Designing a minibinder against a Streptomyces RICIN domain-containing protein

The target is a RICIN domain-containing protein from an unclassified Streptomyces.

Target sequence: MSSASPGASGAPVEGRLHNLATGECLAVDSRATVGAAIRLAACSSAGSEQWSYEFDGLLRSGADPSLCLAADPRTRNVRLSLCVASTGEVTYVLTSHGELLLRRRQDLALAPESGGKLSEVVVADRDASGGQRWALVVADADAAPKSHT

Starting binder sequence: NINVEALPAGGDAYYTLLKRNLAEVARGPDPELRRRYRRRLIAEFRRAMADPDFSLGALAEEFDRIFEEFRAAQ

Folding the sequences together gives this model.
């Protein structure tokens, strides 16, 4: 049960998702298509590392705004997919401590798959570790509307 | 007053919401209402920073509620 709010807080928060354990950024691997892999990459200005957190919980890709971060809570796999809110696998809760939790499975948090040797990202049992903490670093072109004047 | 350097790991996004709402309140014509509602926004932000269960979405909803009251009071 979510509804769009028309106020200043209704605009998405856009930026890069920096992992506090690895210092890397969440990225779409290669081309942004349905099924595209998600990985950690050196932080850059590339669109593949741009994300928009929307207040219905979607994490929308800046590389292709029709696509969102999706997780399968059974396999723990994370990939790019359509932004369909059919099960809650595409919606996230961002906490003040930097956790990205599946909205419908808040015992699962976005995390690197292994202690920094692999670039893969999964949802893992919530454990409050640095690997499960992300800083959403807002881009210079903040989501604040520029055309209001 | 907000110490940006002391924000928890997720706090940048929360602070972005605060700045947006403070900018909207700053456009109001009544200086007493501007001060009152600025104070309310900051208090709610601090509450969110102190509570690890206070989600970004919940803060956005509360800020929108506060802003609607501000608009209605003009």
């Amino acid at each position: 049960m979510s509804s769009a709010s028309p106020g200043a807080s209704g605009a998405p928060v856009e930026g890069r998702l920096h992992n506090l354990a690895t210092g890397e950024c969440l990225a779409v691997d290669s081309r942004a298509t349905v099924g595209a892999a998600i990985r950690l990459a050196a932080c850059s200005s590339a669109g593949s590392e741009q994300w928009s957190y929307e207040f219905d919980g979607l994490l929308r890709s800046g590389a292709d705004p029709s696509l969102c971060l999706a997780a399968d809570p059974r396999t723990r796999n994370v990939r790019l997919s359509l932004c369909v809110a059919s099960t809650g696998e595409v919606t996230y809760v961002l906490t003040s401590h930097g956790e990205l939790l599946l909205r419908r499975r808040q015992d699962l948090a976005l995390a690197p798959e292994s202690g920094g040797k692999l670039s893969e990202v999964v949802v893992a049992d919530r454990d409050a570790s640095g690997g499960q903490r992300w800083a959403l670093v807002v881009a210079d072109a903040d989501a604040a509307p520029k055309s209001h004047t | 007053n907000i110490n940006v350097e002391a924000l928890p790991a997720g706090g940048d996004a929360y602070y972005t919401l605060l700045k947006r709402n403070l900018a909207e309140v700053a456009r109001g014509p009544d200086p007493e209402l501007r001060r009152r509602y600025r104070r309310r926004l900051i208090a709610e932000f601090r509450r969110a920073m102190a509570d690890p269960d206070f989600s970004l979405g919940a803060l956005a909803e509360e800020f929108d509620r506060i802003f609607e009251e501000f608009r209605a009071a003009q």

All structures and changes in binding here are computer predictions, not laboratory measurements.

What happens if the binder's first helix takes Y to R at position 14? Prediction: binding weakens greatly. The tyrosine rests against target T95 and S96 and hydrogen bonds to the backbone of L94 and S96. With arginine the model cannot place the binder reliably, which suggests that a flexible, charged chain is a poor substitute for the ring. The starting design stays.

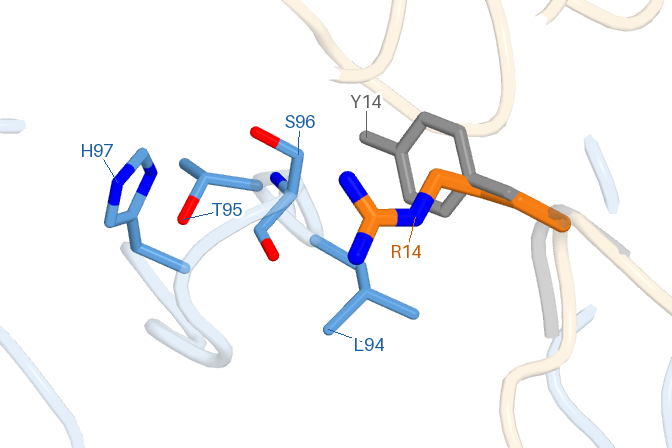
Y to R at position 14, overlaid on the earlier pose near target L94 to H97, with the old side chain gray, the new one orange and the target blue. In every panel, a dashed line is a polar contact in that particular model; a bond that most other predictions lack is treated as absent in the text.

What about A to V at position 13 in that helix, with P to I at position 52 in a loop? Prediction: this design is far less likely to bind. Binder A13 sits against target L136, and binder P52 against target H97. Extra bulk or a loosened loop could be responsible, but no dependable pose emerges to tell us. Both edits are dropped.

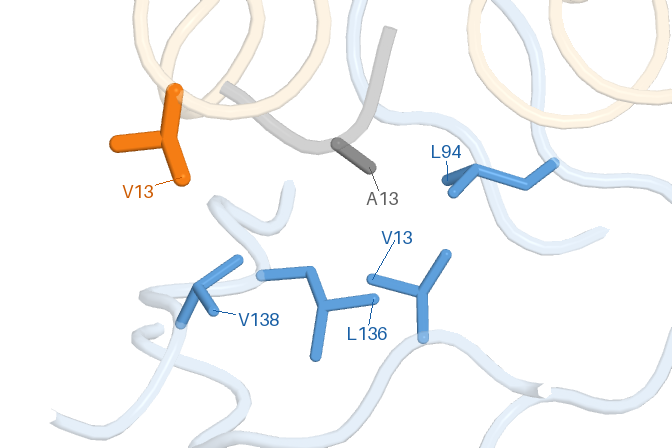
A to V at position 13, overlaid on the earlier pose near target V13, L94, L136 and V138.

Suppose that loop takes F to A at position 54? Prediction: binding strengthens greatly. The phenylalanine only grazes target S96, while the alanine lightly touches V93 through S96. Such faint contacts do not explain the gain, though losing the ring may let the loop settle closer. This becomes the best design so far.

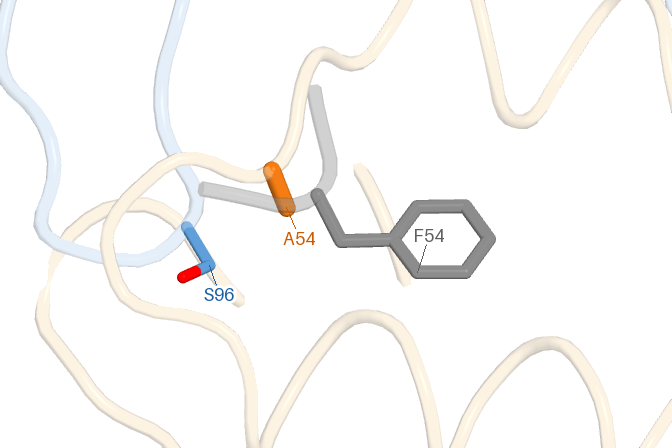
F to A at position 54, beside target S96.

How do D to E at position 12 and Y to F at position 14, both in the first helix, fare? Prediction: the design is more likely to bind. The aspartate only brushes target L136 and V138, whereas the longer glutamate lies against V138 and hydrogen bonds to its backbone. Binder F14 keeps the ring against target T95 and S96 without tyrosine's hydrogen bonds, so the hydroxyl seems dispensable. Binder A54 gains a backbone hydrogen bond with target S96, while binder D64 loses its bond to target S9. The credit cannot be divided, and both edits are carried forward.

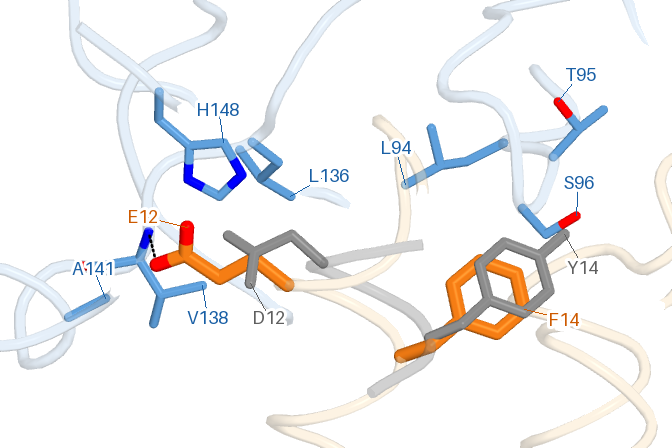
D to E at position 12 and Y to F at position 14, near target L94 to S96, L136 and V138.

What do V to P at position 4 and A to P at position 9 do in the opening loop? Prediction: binding is essentially unchanged. Position 4 makes no lasting contact either way. Binder P9 keeps alanine's contact with target L20 and adds H97, without evident benefit. Neither proline is kept.

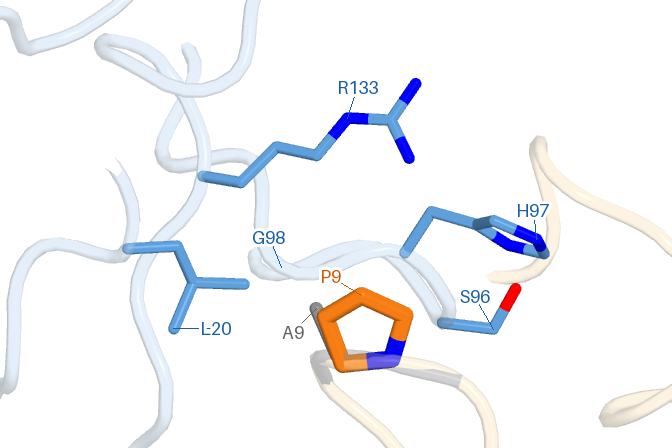
A to P at position 9, near target L20, H97 and R133.

Now consider G to S at position 11 in the opening loop, with E to R at position 61 and F to K at position 67 in the third helix. What follows? Prediction: binding strengthens. Position 11 still only skims target S96, position 61 stays uninvolved, and binder K67 newly brushes target G7 to S9. The larger changes lie elsewhere. Binder G10 switches its backbone hydrogen bond from target S96 to G98, the backbone of binder A9 bonds to target R133, and binder E12 trades its bond to target V138 for contact with A135. This rearrangement may explain the gain, though no single edit can claim it. All three join the best design so far.

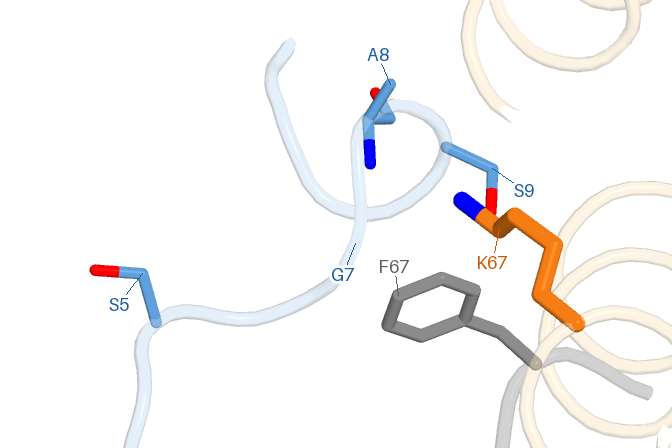
F to K at position 67, near target G7, A8 and S9.

What comes of G to L at position 10 in the opening loop, plus D to R at position 64 in the third helix? Prediction: the design is less likely to bind. The leucine gives up glycine's bond with target G98 to lie against L20 and A135, and the arginine loses the bond that aspartate now makes to target S9. The binder shifts, and its A9 lets go of target R133. Either edit could be the cause, and neither is kept.

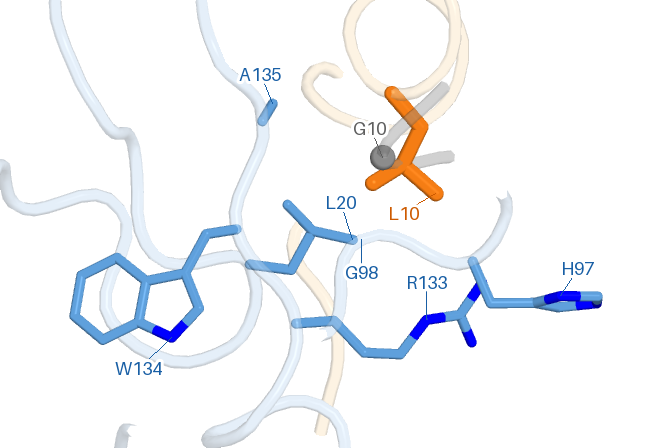
G to L at position 10, near target L20, G98, R133 and A135.

How does the binder take P to E at position 8, A to L at position 9 and, in the third helix, L to M at position 56? Prediction: binding weakens sharply. Binder P8 leans on target H97, but glutamate only grazes R133, and binder P52 loses H97 too. Binder L9 retains the backbone bond to target R133. Binder M56 keeps target Y53 and L94 but exchanges F55 for V13. Losing contact with H97 or F55 may matter, though the edits cannot be separated. All are discarded.

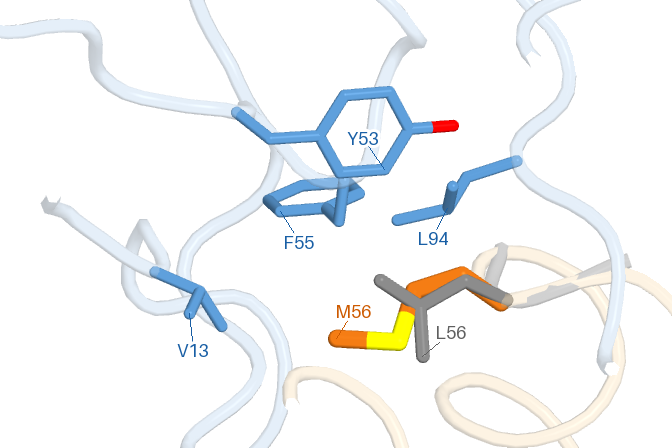
L to M at position 56, among target V13, Y53, F55 and L94.

And G to T at position 10, alone? Prediction: there is no appreciable change in binding. Threonine replaces the backbone bond with side-on contact with target H97 and G98. The binder shifts, its A9 loses target R133, and its E12 moves from target A135 to V137 and V138. The loop apparently has more than one workable arrangement. Glycine stays.

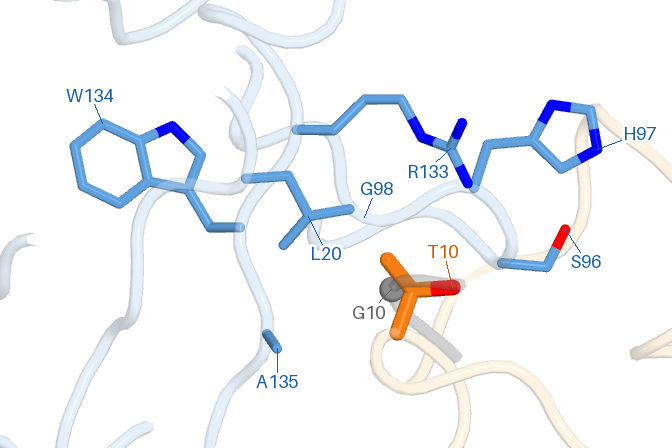
G to T at position 10, near target H97, G98 and R133.

What if G to L at position 10 comes with N to F at position 21 in the first helix and D to Y at position 51 in a loop? Prediction: the design is much less likely to bind. Leucine again meets target L20 and A135 in a shifted pose, and binder F21 presses on target S9, which asparagine only grazed. The backbone of binder D51 hydrogen bonds to target S96, but tyrosine hardly reaches it. That lost bond may contribute, though the blame is uncertain. None is kept.

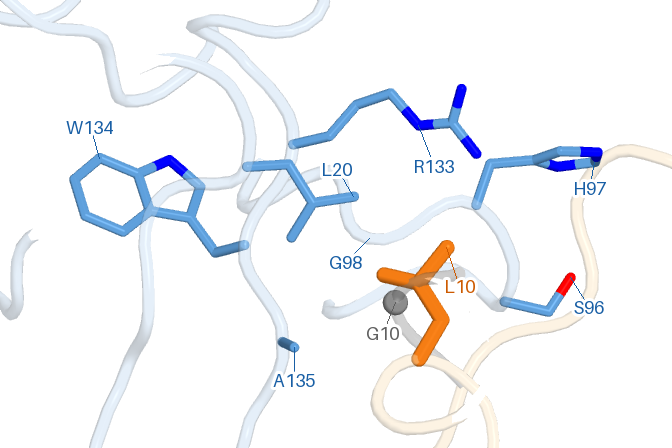
G to L at position 10, with target L20, S96 to G98 and A135.

What about D to E at position 53 in the same loop as D51, with A to I at position 60 in the third helix? Prediction: binding becomes much weaker. Either acid at position 53 forms a salt bridge with target R126. Binder A60 nestles against target F55 and its backbone bonds to S9, whereas isoleucine loses both and just touches V13. Binder R20 also loses its bond to the backbone of target A11. Crowding at position 60 is a plausible but unproven cause. Both edits are dropped.

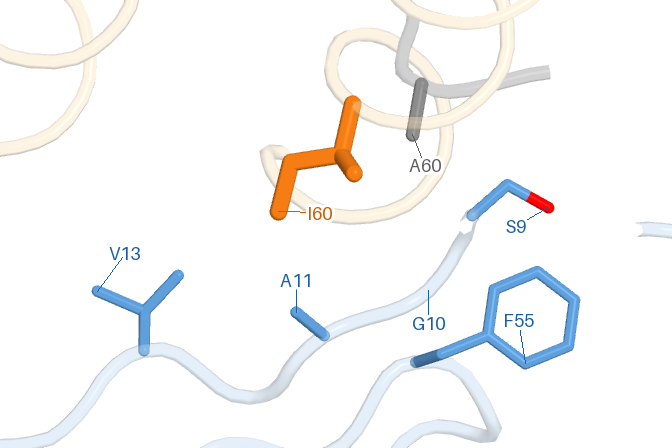
A to I at position 60, near target S9, V13 and F55.

How do A to H at position 13 and L to F at position 17 in the first helix fare with L to P at position 56? Prediction: the chance of binding falls steeply. Binder H13 keeps target L136 and adds bonds to the backbone of L94 and T95, while position 17 moves from target S9 to F55. Proline, lacking a backbone NH, keeps target Y53 and F55 but loses leucine's contact and backbone bond with L94. Binder F14, D51 and P52 also lose contacts along target T95 to H97, suggesting that this stretch is disturbed. The best design so far stands.

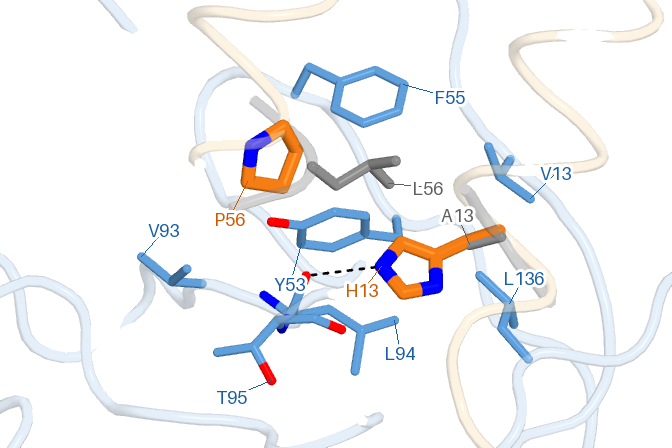
L to P at position 56 and A to H at position 13, near target Y53, F55, L94 and L136.

What does A to D at position 9 do? Prediction: binding stays about the same. Both residues bond to target R133 through their backbone, which may be why the added charge matters little. Alanine stays.

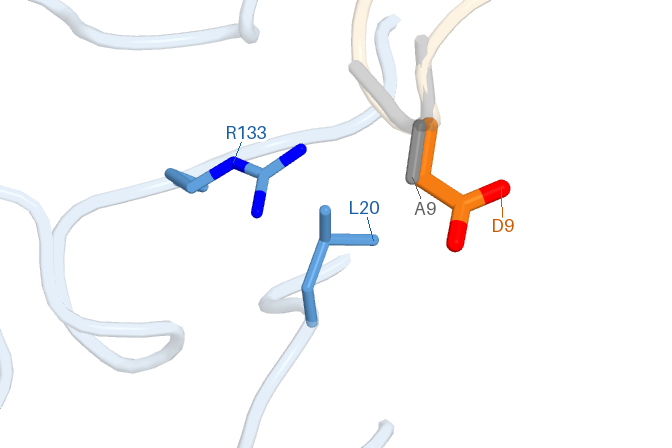
A to D at position 9, near target L20 and R133.

And K to H at position 67? Prediction: the design is about as likely to bind. Histidine loses lysine's glancing touch on target G7 to S9, and binder T16 loses target V138, so those contacts seem minor. Lysine remains.

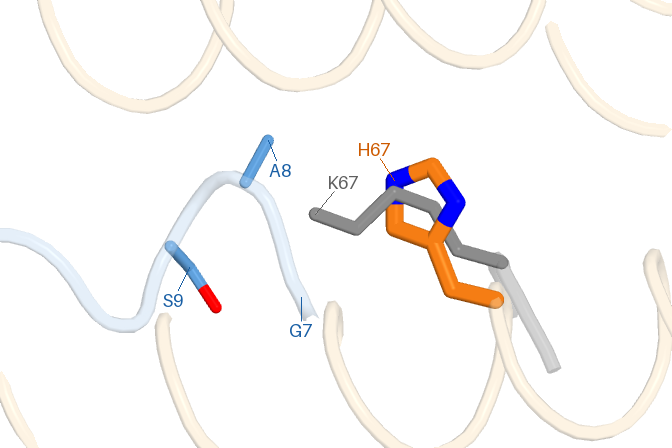
K to H at position 67, near target G7, A8 and S9.

What happens with L to I at position 56? Prediction: binding holds roughly level. Isoleucine preserves the contacts with target Y53, F55 and L94 and the backbone bond with L94, so either branched hydrophobic residue seems to suit this patch. Leucine is retained.

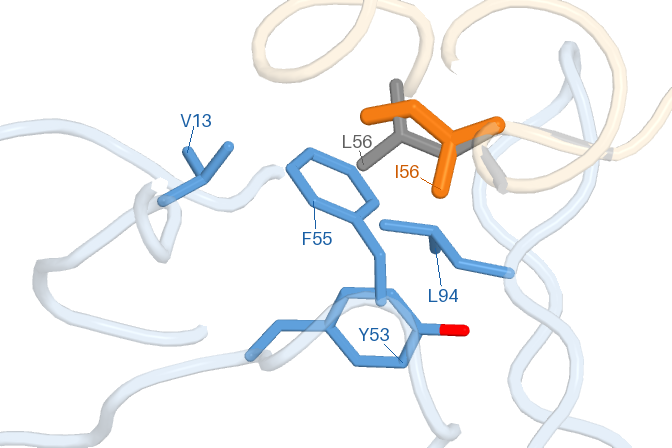
L to I at position 56, among target Y53, F55 and L94.

How about N to T at position 1, the binder's tip? Prediction: it makes no real difference to binding. Neither residue engages the target consistently, and the edit is left out.

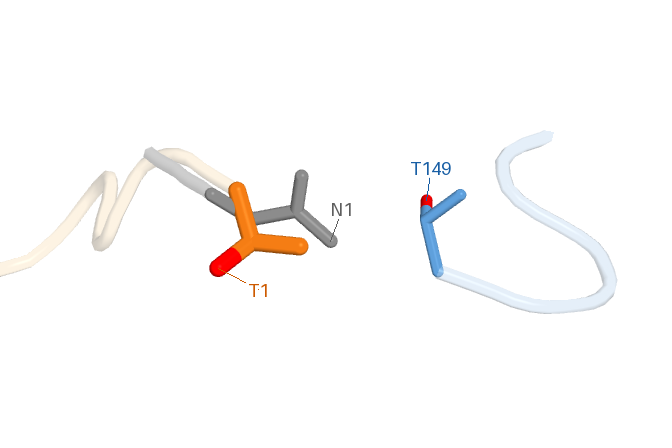
N to T at position 1, with target T149.

What follows from A to Y at position 9 with K to R at position 67? Prediction: the likelihood of binding hardly moves. Tyrosine keeps the bond to target R133, spreads across H18, L20 and R133 to A135, and hydrogen bonds to H18 and L20. Arginine only brushes target S9. Binder G10 and D64 lose their bonds to target G98 and S9, perhaps offsetting the additions. Neither edit is adopted.

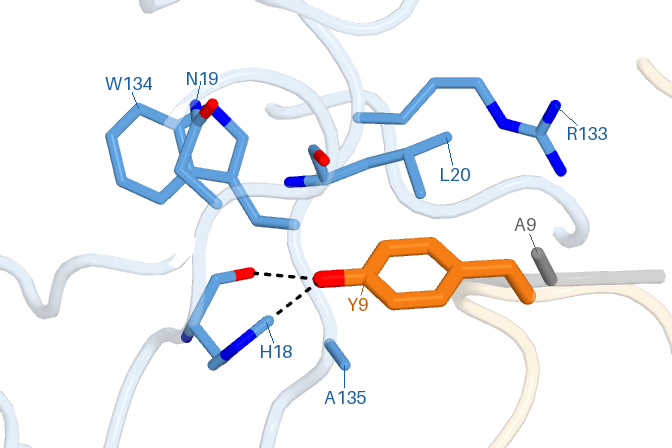
A to Y at position 9, near target H18, L20 and R133 to A135.

Suppose the first helix takes E to V at position 12? Prediction: binding weakens markedly. Glutamate lies against target A135, while valine only skims L136 and V137. Binder P8, A9 and G10 lose target H97, R133 and G98. Threonine at position 10 tolerated similar losses, so contacts do not fully explain this; valine may suit the start of the helix poorly. Glutamate stays.

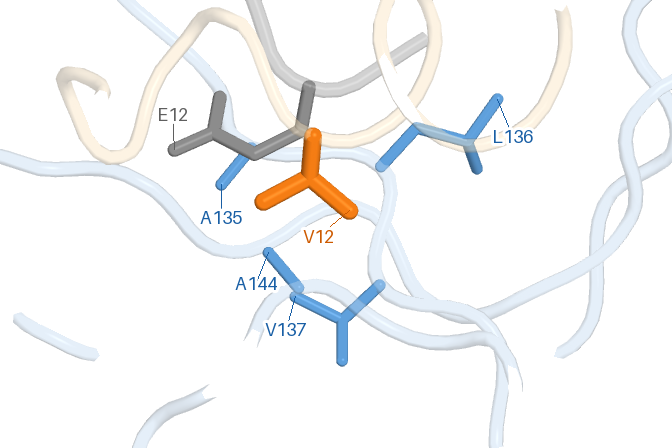
E to V at position 12, near target A135, L136 and V137.

What about D to H at position 64? Prediction: binding is little changed. Histidine exchanges the hydrogen bond to target S9 for contact with P6 and A8, so that bond appears replaceable. Aspartate is kept.

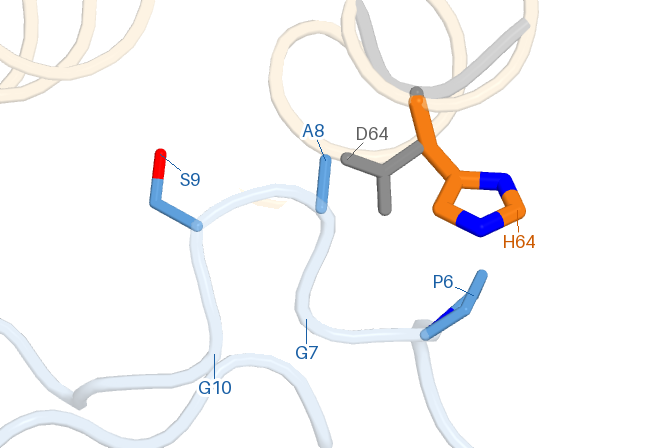
D to H at position 64, near target P6, A8 and S9.

The best design overall carries F to A at position 54, D to E at position 12, Y to F at position 14, G to S at position 11, E to R at position 61 and F to K at position 67. By the model, it is far more likely to bind than the start, and its interface is confidently predicted.

Final binder sequence: NINVEALPAGSEAFYTLLKRNLAEVARGPDPELRRRYRRRLIAEFRRAMADPDASLGALAREFDRIKEEFRAAQ

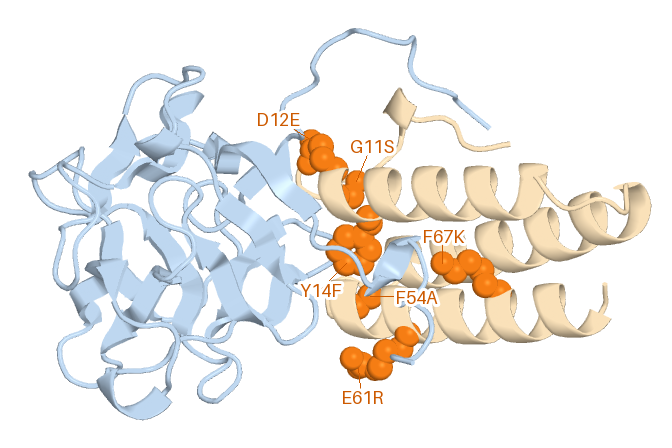
The final complex, with the target pale blue, the binder pale orange and side chains that differ from the start as orange spheres.

So what does this target want? The predictions favor a binder that fits closely along target L94 to G98, with an aromatic ring at binder position 14, a small alanine at 54, and backbone hydrogen bonds from positions 51, 54 and 56. They favor leucine or isoleucine at 56 against target Y53, F55 and L94, and glutamate at 12 beside target A135. An acid at binder position 53 pairs with target R126, and binder R20 bonds to the backbone of target A11 and P12, though neither is tested alone.

The predictions argue most directly against arginine at binder position 14, valine at 12 and phenylalanine at 54. With less certainty, because the edits come in groups, they favor keeping binder A13 and A60 small, retaining P8, D51 and P52, and avoiding leucine at 10 and methionine or proline at 56. Binder positions 1, 9, 64 and 67 tolerate variety, and extra contacts there do not in themselves strengthen predicted binding.